Antibody mutations against molybdopterin synthase

The target is the molybdopterin synthase catalytic subunit from Gammaproteobacteria: MLLTKNIISIESDLLKYEKSKPHLLNSGAKSFFVGSLKEKSYFSDKKLIKMHLDIYPNMTELYLKKIKGIYKNKFELNDLFILHRYGDVKLGDILVLICAWSDTRKKAINGVEAALEDIKYNAPFWKKEYFEDGSCLWVEKNT

The starting antibody Fv, with each chain numbered sequentially: VH: QVQLKQSGPGLVQPSQSLSITCTVSGFSLSDYDVHWVRQSPGKGLEWLGVISFTGSTAYNTPFTSRLSINKDNSKSQVFFKMNSLQSNDTAIYYCARPDFVGLKFFVYWGQGTLVTVSA VL: DILLTQSPVILSVSPGERVSFSCRASQSIGYFLHWYQQRTNGSPRLLIKYADLLEDGIPSRFSGSGSGTDFTLSINSVESEDIADYYCQQGKILPLTFGAGTKLELK

In silico complex, binder last:
């Protein structure tokens, strides 16, 4: 699973995944990143209260699958977990959860950072920010 | 098998327009971005713009006023049009496709179209 | 715009020698650096993606390294078919930009 409308939980989404893959217990290191929706927007001075994310149903998932494969290979990871939220996202909700397992801490840390950077710059999402005054703003990533 | 085939070479007089058609096969234009790159003696390889799988476009700043990229998904064709050509626009023009949507490196290239702007 | 500076402009080597090509970015581009080969009258051909990942079908004598601002392409034993121009390209931020190239020639 790479995309969900459901609230993301470290316990139910990441730890359950890890338990389903016993070979990951032999990893010397894991690193993970939790990205959450915060009150301050990069695109407006107004207070953000929620975000709506749309996906391109097949393309966004296939993009995430592609970069998962690229960065698993690049950093020689034992596995790379990526779960990104879409739909309606409230303040404090997890937007993205990434975890890398590897034989060394440097590979795991670098793998998470690189995958996150790729998602930031290339992931095909439509984002709409909603503000406390009732206004909204599309933050479109289409080019 | 993925292919990008470009319309043939052109001789263009100063201030006239350039039109190149990139005809693709082996993939759908609704699934991939197509970029345009030119190569000239003076500036080397230069990115010109992109039309995304959704039809949205982005152009390199010097070209925003005179470059238009369009496509017809049903005909598998991308249309490059540039107005007001000058002699320094003499170059080989390429259409190019990344490995996958959102990625910004080019695995597949057209054969190139030599465009000469007469003095 | 991100400027990519390639050096040297020309590399002259004998067959079988090891050669390295340099590319420097004007600001950090992480791993978003890609290398292309262009033979006379040919379109560019992708060699290396994401600084160090070899593209399918490219001979293993090619390798890449680096991150951030400093990047290297290497050929561990030059063959005559490697005579070409070599370009780096950043893929982090639009507009996409290319280096000016390094020409590889035989002595």
């Amino acid at each position: 699973m790479l995309l969900t409308k459901n609230i993301i939980s470290i316990e139910s989404d990441l730890l359950k995944y890890e338990k389903s893959k016993p070979h990951l217990l032999n990893s010397g290191a894991k690193s993970f990143f939790v990205g959450s929706l915060k009150e301050k927007s990069y695109f407006s001075d107004k207070k953000l209260i929620k975000m709506h994310l749309d996906i391109y149903p097949n393309m966004t998932e296939l993009y995430l699958k592609k970069i998962k494969g690229i960065y698993k290979n690049k950093f020689e990871l034992n596995d790379l977990f990526i779960l990104h939220r879409y739909g309606d996202v409230k303040l404090g909700d997890i937007l993205v959860l990434i975890c890398a397992w590897s034989d060394t801490r440097k590979k795991a840390i670098n793998g998470v950072e690189a995958a996150l950077e790729d998602i930031k710059y290339n992931a095909p999402f439509w984002k709409k920010e909603y503000f406390e005054d009732g206004s909204c703003l599309w933050v479109e990533k289409n080019t | 098998q993925v292919q990008l085939k470009q319309s043939g070479p052109g001789l263009v007089q100063p201030s006239q327009s350039l039109s190149i058609t990139c005809t693709v096969s082996g993939f759908s234009l609704s699934d991939y971005d197509v970029h345009w790159v030119r190569q000239s003696p003076g500036k080397g390889l230069e990115w010109l713009g992109v039309i995304s799988f959704t039809g949205s476009t982005a152009y390199n700043t010097p070209f925003t006023s005179r470059l238009s990229i369009n496509k017809d998904n049903s005909k598998s064709q991308v249309f490059f049009k540039m107005n007001s050509l000058q002699s320094n626009d003499t170059a080989i023009y390429y259409c190019a496709r990344p490995d996958f949507v959102g990625l910004k490196f080019f695995v597949y290239w057209g054969q190139g179209t030599l465009v000469t702007v007469s003095a | 715009d991100i400027l990519l500076t390639q050096s040297p402009v020309i590399l002259s080597v004998s067959p079988g020698e090891r050669v390295s090509f340099s590319c420097r970015a004007s600001q950090s581009i992480g791993y978003f650096l890609h290398w292309y080969q262009q033979r006379t009258n040919g379109s560019p051909r992708l060699l290396i993606k994401y600084a160090d990942l070899l593209e399918d079908g490219i001979p293993s004598r090619f390798s890449g390294s680096g991150s951030g601002t400093d990047f290297t392409l290497s050929i561990n034993s030059v063959e005559s078919e490697d005579i070409a121009d070599y370009y780096c390209q950043q893929g982090k931020i639009l507009p996409l930009t290319f280096g000016a190239g390094t020409k590889l020639e035989l002595k």

All structures and binding effects described here are inferred by computation rather than measured.

1. Problem: Is the heavy F53L + light F32R variant predicted to bind more strongly than the starting design, our reference? Solution: No, it appears to bind far more weakly. In the reference, heavy F53 rests against target Y56, M59 and P124, and light F32 against target E117 and D118. Arginine might seem a natural partner for those acids, but the variant has no reliable modelled placement. Losing two aromatic surfaces may cost more than the charge repays.

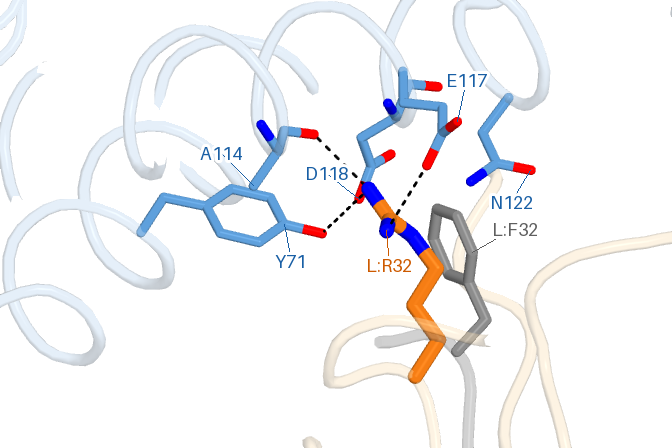
Light F32R is shown near target E117 and D118, with the old side chain gray, the new one orange and target residues blue. Dashes in these pictures mark polar contacts in a single prediction; a bond that most other predictions lack is treated as absent in the text.

2. Problem: Does heavy T57R + light F32N + light L94I represent an improvement in binding? Solution: No, a large predicted regression. In the reference, heavy T57 makes no lasting contact, light L94 touches target T143, and light F32 covers target E117 and D118. Shrinking that ring to asparagine is a reasonable suspect, but the new contacts are uncertain and any of the three mutations could contribute.

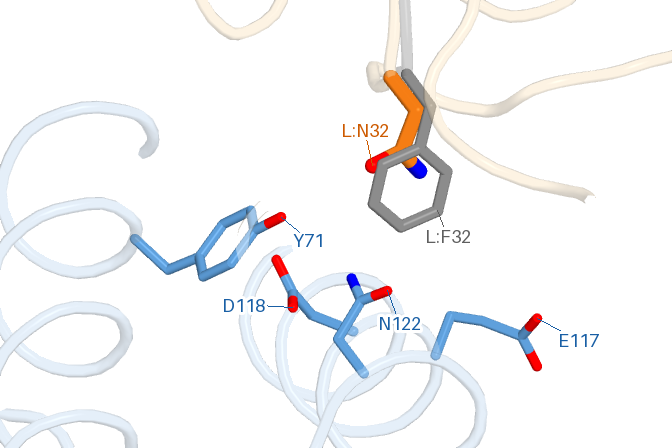
Light F32N is shown with target Y71, E117, D118 and N122.

3. Problem: Would heavy D31N + heavy V101P outcompete the reference for the target? Solution: No, it is predicted to lose heavily. Both original residues lean on target M59, and the variant finds no convincing position. Asparagine removes a charge, while proline restricts the backbone and could reshape the third heavy loop.

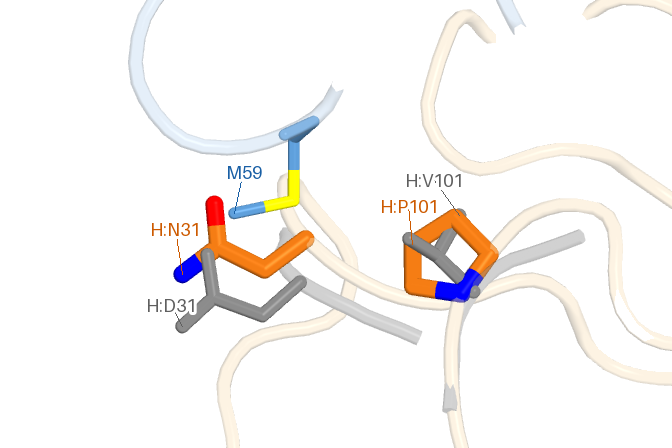
Heavy V101P and heavy D31N are shown with target M59.

4. Problem: For binding, is heavy F100Y + heavy G102L + light D52N an upgrade or a downgrade? Solution: A steep predicted downgrade. In the reference, heavy F100 sits against target L62, Y63 and K66, heavy G102 grazes target N122, and light D52 forms a salt bridge with target K74. Neutralizing that aspartate or adding a hydroxyl to a packed ring could each be costly, though the variant's geometry is too uncertain to tell.

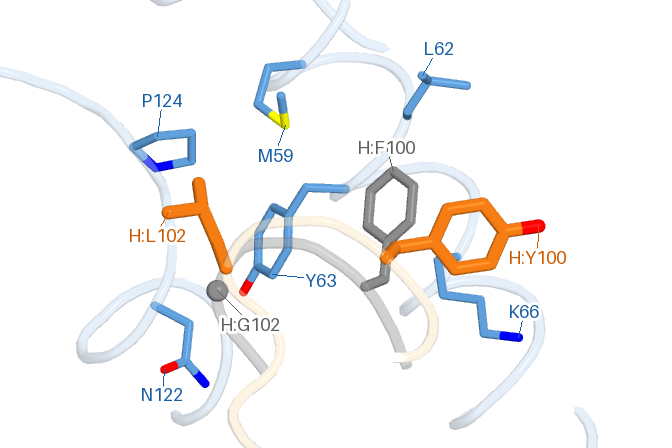
Heavy F100Y and heavy G102L are shown with target M59, L62, Y63, K66, N122 and P124.

5. Problem: Assuming heavy T54N + heavy G102Q were built, would it beat the reference? Solution: Probably not; it is expected to fall far short. Heavy T54 originally lies against target Y56, and heavy G102 just reaches target N122. No dependable complex emerges with the two amides. Perhaps they are hard to bury without well-placed hydrogen-bond partners.

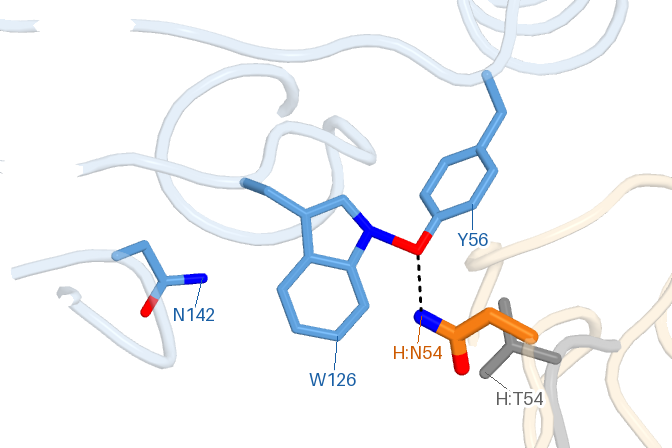
Heavy T54N is shown with target Y56, W126 and N142.

6. Problem: Is heavy T54Q + heavy F100Y + light F32L predicted to bind more strongly? Solution: No, it appears much weaker. These mutations alter three contact sites on the target at once: Y56, the helical patch of L62, Y63 and K66, and the acidic pair E117 and D118. What replaces those contacts is unresolved, so no single mutation can take the blame.

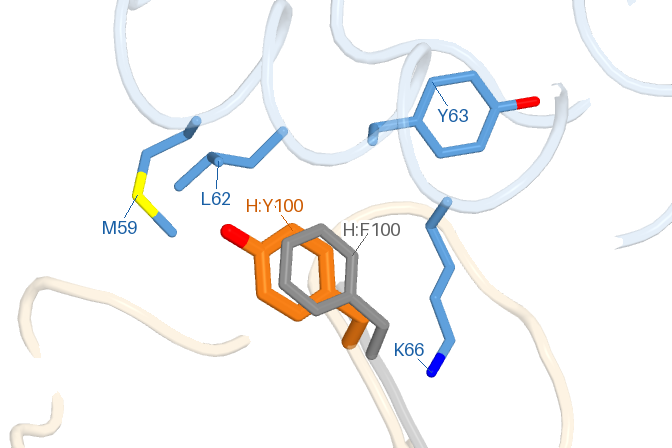
Heavy F100Y is shown with target M59, L62, Y63 and K66.

7. Problem: Does heavy L103Q + heavy K104D + light F32R improve binding? Solution: No, the computation indicates a severe regression. In the reference, heavy L103 lies along target K66, heavy K104 hydrogen-bonds to target N122, and light F32 meets the acidic pair. The variant, which cannot be placed reliably, gives up two hydrophobic side chains and reverses a charge. Arginine at light 32 again accompanies a loss, a hint that opposite charge alone is insufficient there.

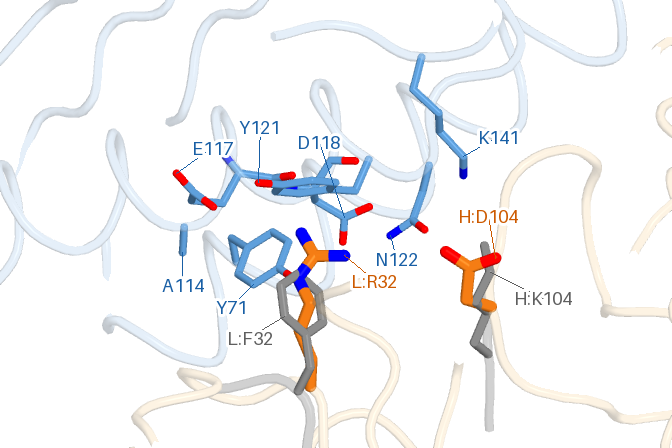
Light F32R and heavy K104D are shown with target E117, D118, Y121 and N122.

8. Problem: Would heavy S52E + heavy T54I + heavy F100N outcompete the reference? Solution: No, it would be expected to lose by a wide margin. Heavy S52 only brushes target T143 in the reference, whereas heavy T54 meets target Y56 and heavy F100 covers the helical patch. Asparagine offers little of that ring's nonpolar surface, a plausible cause, although there is no trustworthy arrangement to check it against.

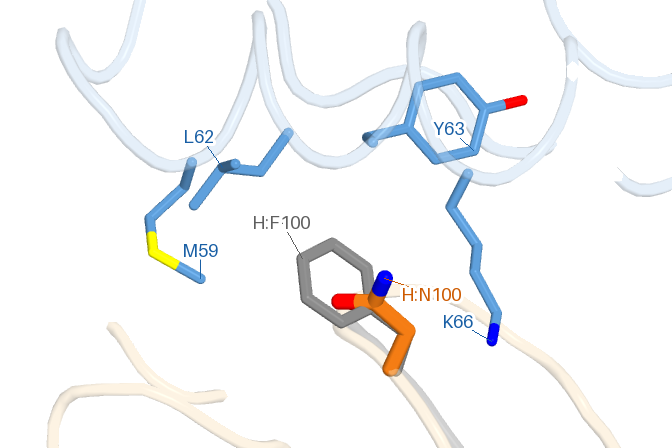
Heavy F100N, laid onto the reference's pose, is shown with target M59, L62, Y63 and K66.

9. Problem: Is heavy F100L + heavy V101I + heavy L103Y an upgrade or a downgrade? Solution: A large downgrade in predicted binding. The original trio fits against target M59, L62, Y63 and K66. All three replacements remain largely hydrophobic, yet no clear binding mode survives. This suggests that the helix requires particular side-chain shapes as well as nonpolar character.

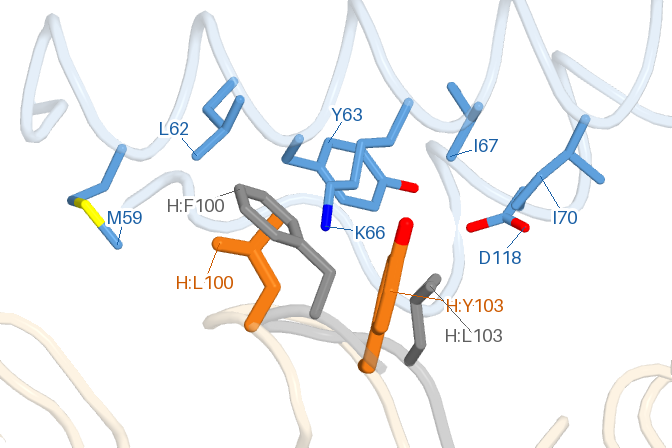
Heavy F100L and heavy L103Y are shown with target L62, Y63, K66, I67 and I70.

10. Problem: If heavy S56G + heavy A58V were built, would it beat the reference? Solution: Probably not; it is predicted to fall short. Heavy 56 has no stable target contact as either serine or glycine. Valine at heavy 58 loses alanine's faint touch on target T143, while heavy L103 gains contact with target Y63. These small shifts do not explain the decline.

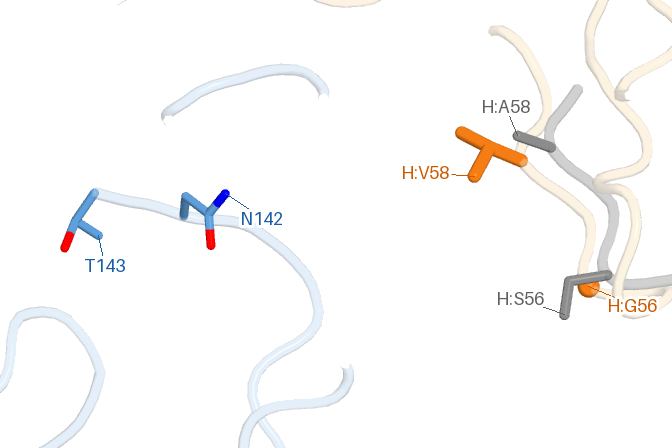
Heavy S56G and heavy A58V are shown with target N142 and T143.

11. Problem: Is heavy G102F + light G30F + light L53T predicted to bind more strongly? Solution: No, it appears far weaker. In the reference, heavy G102 skims target N122, light G30 has no regular partner, and light L53 rests on target K74. The variant adds two rings and replaces leucine with a shorter, more polar residue. With its placement uncertain, this comparison cannot separate those effects.

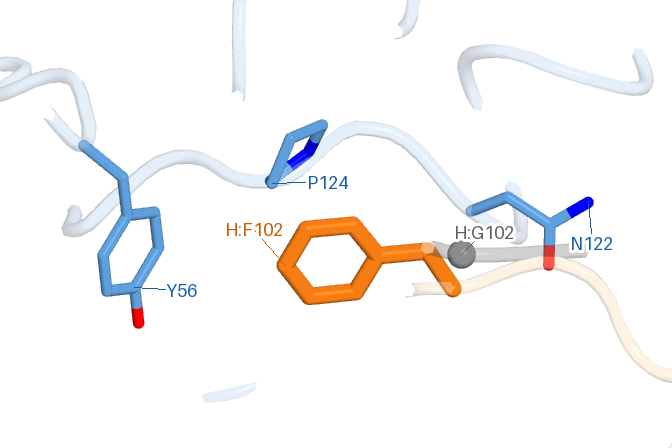
Heavy G102F is shown with target Y56, N122 and P124.

12. Problem: Does heavy F100S + light Y31S + light L94I represent an improvement? Solution: No, a major regression in modelled binding. In the reference, heavy F100 covers the helical patch, light Y31 contacts target K74, F75 and A114, and light L94 reaches target T143. The new interface is ill defined, but two serines probably cannot fill the space the rings leave.

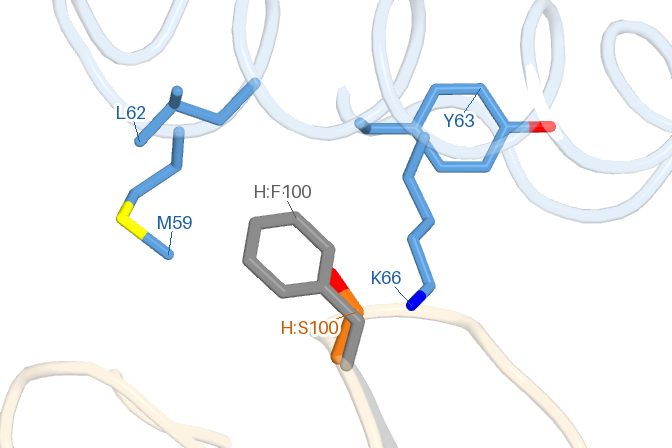
Heavy F100S, laid onto the reference's pose, is shown with target M59, L62, Y63 and K66.

13. Problem: Would heavy G102F + light G30F outcompete the reference? Solution: Yes, it is predicted to win by a wide margin, and it becomes the reference. Where glycine hardly reached target N122, heavy F102 nestles against target M59, Y63, N122 and P124. Light 30, previously unengaged, now lies across target E113, A114 and E117. Heavy L103 also gains target Y63 and light I93 gains target Y121, although light Y50 stops packing against target K74. The rings probably fill unused space, but their separate contributions are unknown. Variant 11 differs from this one only by light L53T, which marks that mutation as very damaging in this background, perhaps because threonine covers the hydrocarbon stem of target K74 poorly.

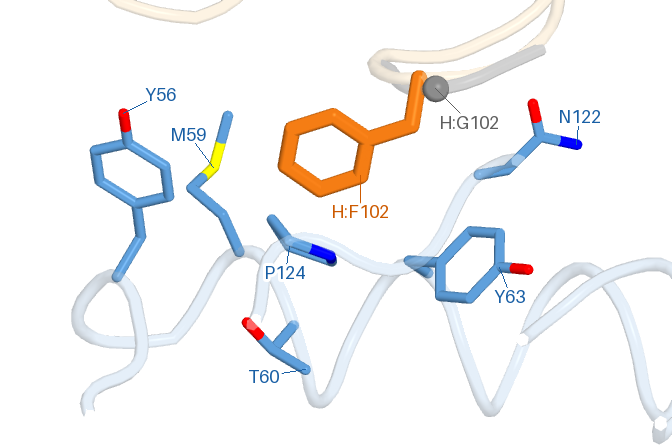
Heavy G102F is shown with target M59, Y63, N122 and P124.

14. Problem: Against this new reference, is heavy T54H + light Y50I + light L53I an upgrade or a downgrade? Solution: A predicted upgrade, and all three mutations are kept. Heavy H54 preserves the packing against target Y56 and adds a hydrogen bond to it. Light I50 gives up tyrosine's hydrogen bond to target D118, but keeps contact with target I70 and Y71, retains the backbone hydrogen bond with target K74 and restores packing there. Light I53 rests on that lysine as leucine did. Elsewhere, heavy D31 leaves target M59, and heavy K104 loses a hydrogen bond to the backbone of target Y121. The new bond and packing plausibly outweigh these losses, though the gain belongs to the set as a whole.

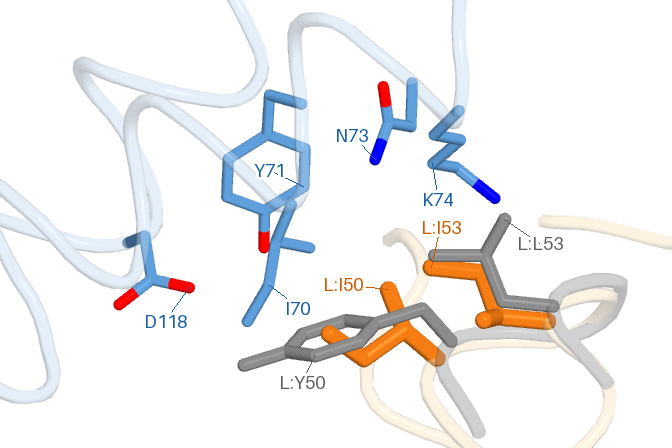
Light Y50I and light L53I are shown with target I70, Y71, K74 and D118.

The best design overall is variant 14, predicted to bind far better than the start. It carries heavy T54H + heavy G102F + light G30F + light Y50I + light L53I.

Its sequence is: VH: QVQLKQSGPGLVQPSQSLSITCTVSGFSLSDYDVHWVRQSPGKGLEWLGVISFHGSTAYNTPFTSRLSINKDNSKSQVFFKMNSLQSNDTAIYYCARPDFVFLKFFVYWGQGTLVTVSA VL: DILLTQSPVILSVSPGERVSFSCRASQSIFYFLHWYQQRTNGSPRLLIKIADILEDGIPSRFSGSGSGTDFTLSINSVESEDIADYYCQQGKILPLTFGAGTKLELK

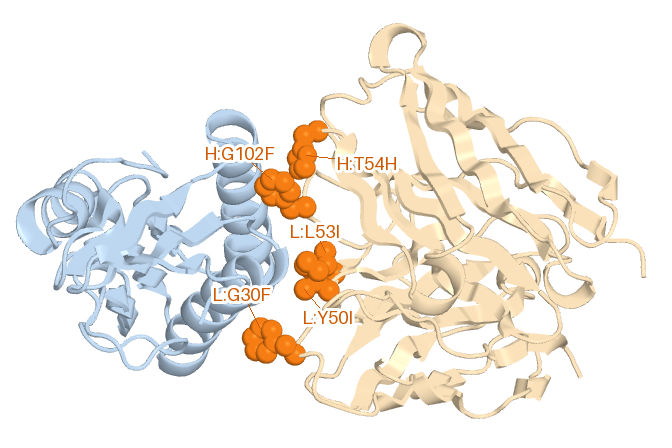
The final complex is shown with the target pale blue, the binder pale orange and side chains that differ from the start as orange spheres.

What, then, does this target want from a binder? The predictions favor broad aromatic and aliphatic coverage of its helices. On the heavy chain, F100, V101, F102 and L103 together cover target M59, L62, Y63 and K66, with F102 extending to target N122 and P124. Target Y56 takes an aromatic neighbor at heavy 53 and, at heavy 54, a histidine that both packs and hydrogen-bonds.

On the light chain, the predictions favor rings at 30, 31 and 32, even beside target E113, E117 and D118, and nonpolar side chains such as isoleucine at 50 and 53, around target I70, Y71 and K74. Light K92 and I93 cover target Y121. The favored design also keeps salt bridges from heavy D99 to target K66 and light D52 to target K74, and the hydrogen bond from heavy K104 to target N122.

The clearest mutation to avoid is light L53T. Replacing heavy F100 or light F32, or removing the original charge at light 52 or heavy 104, also accompanies large predicted losses, though always alongside other mutations. Overall, the predictions favor keeping those contacts and adding packing where glycines at the interface leave room.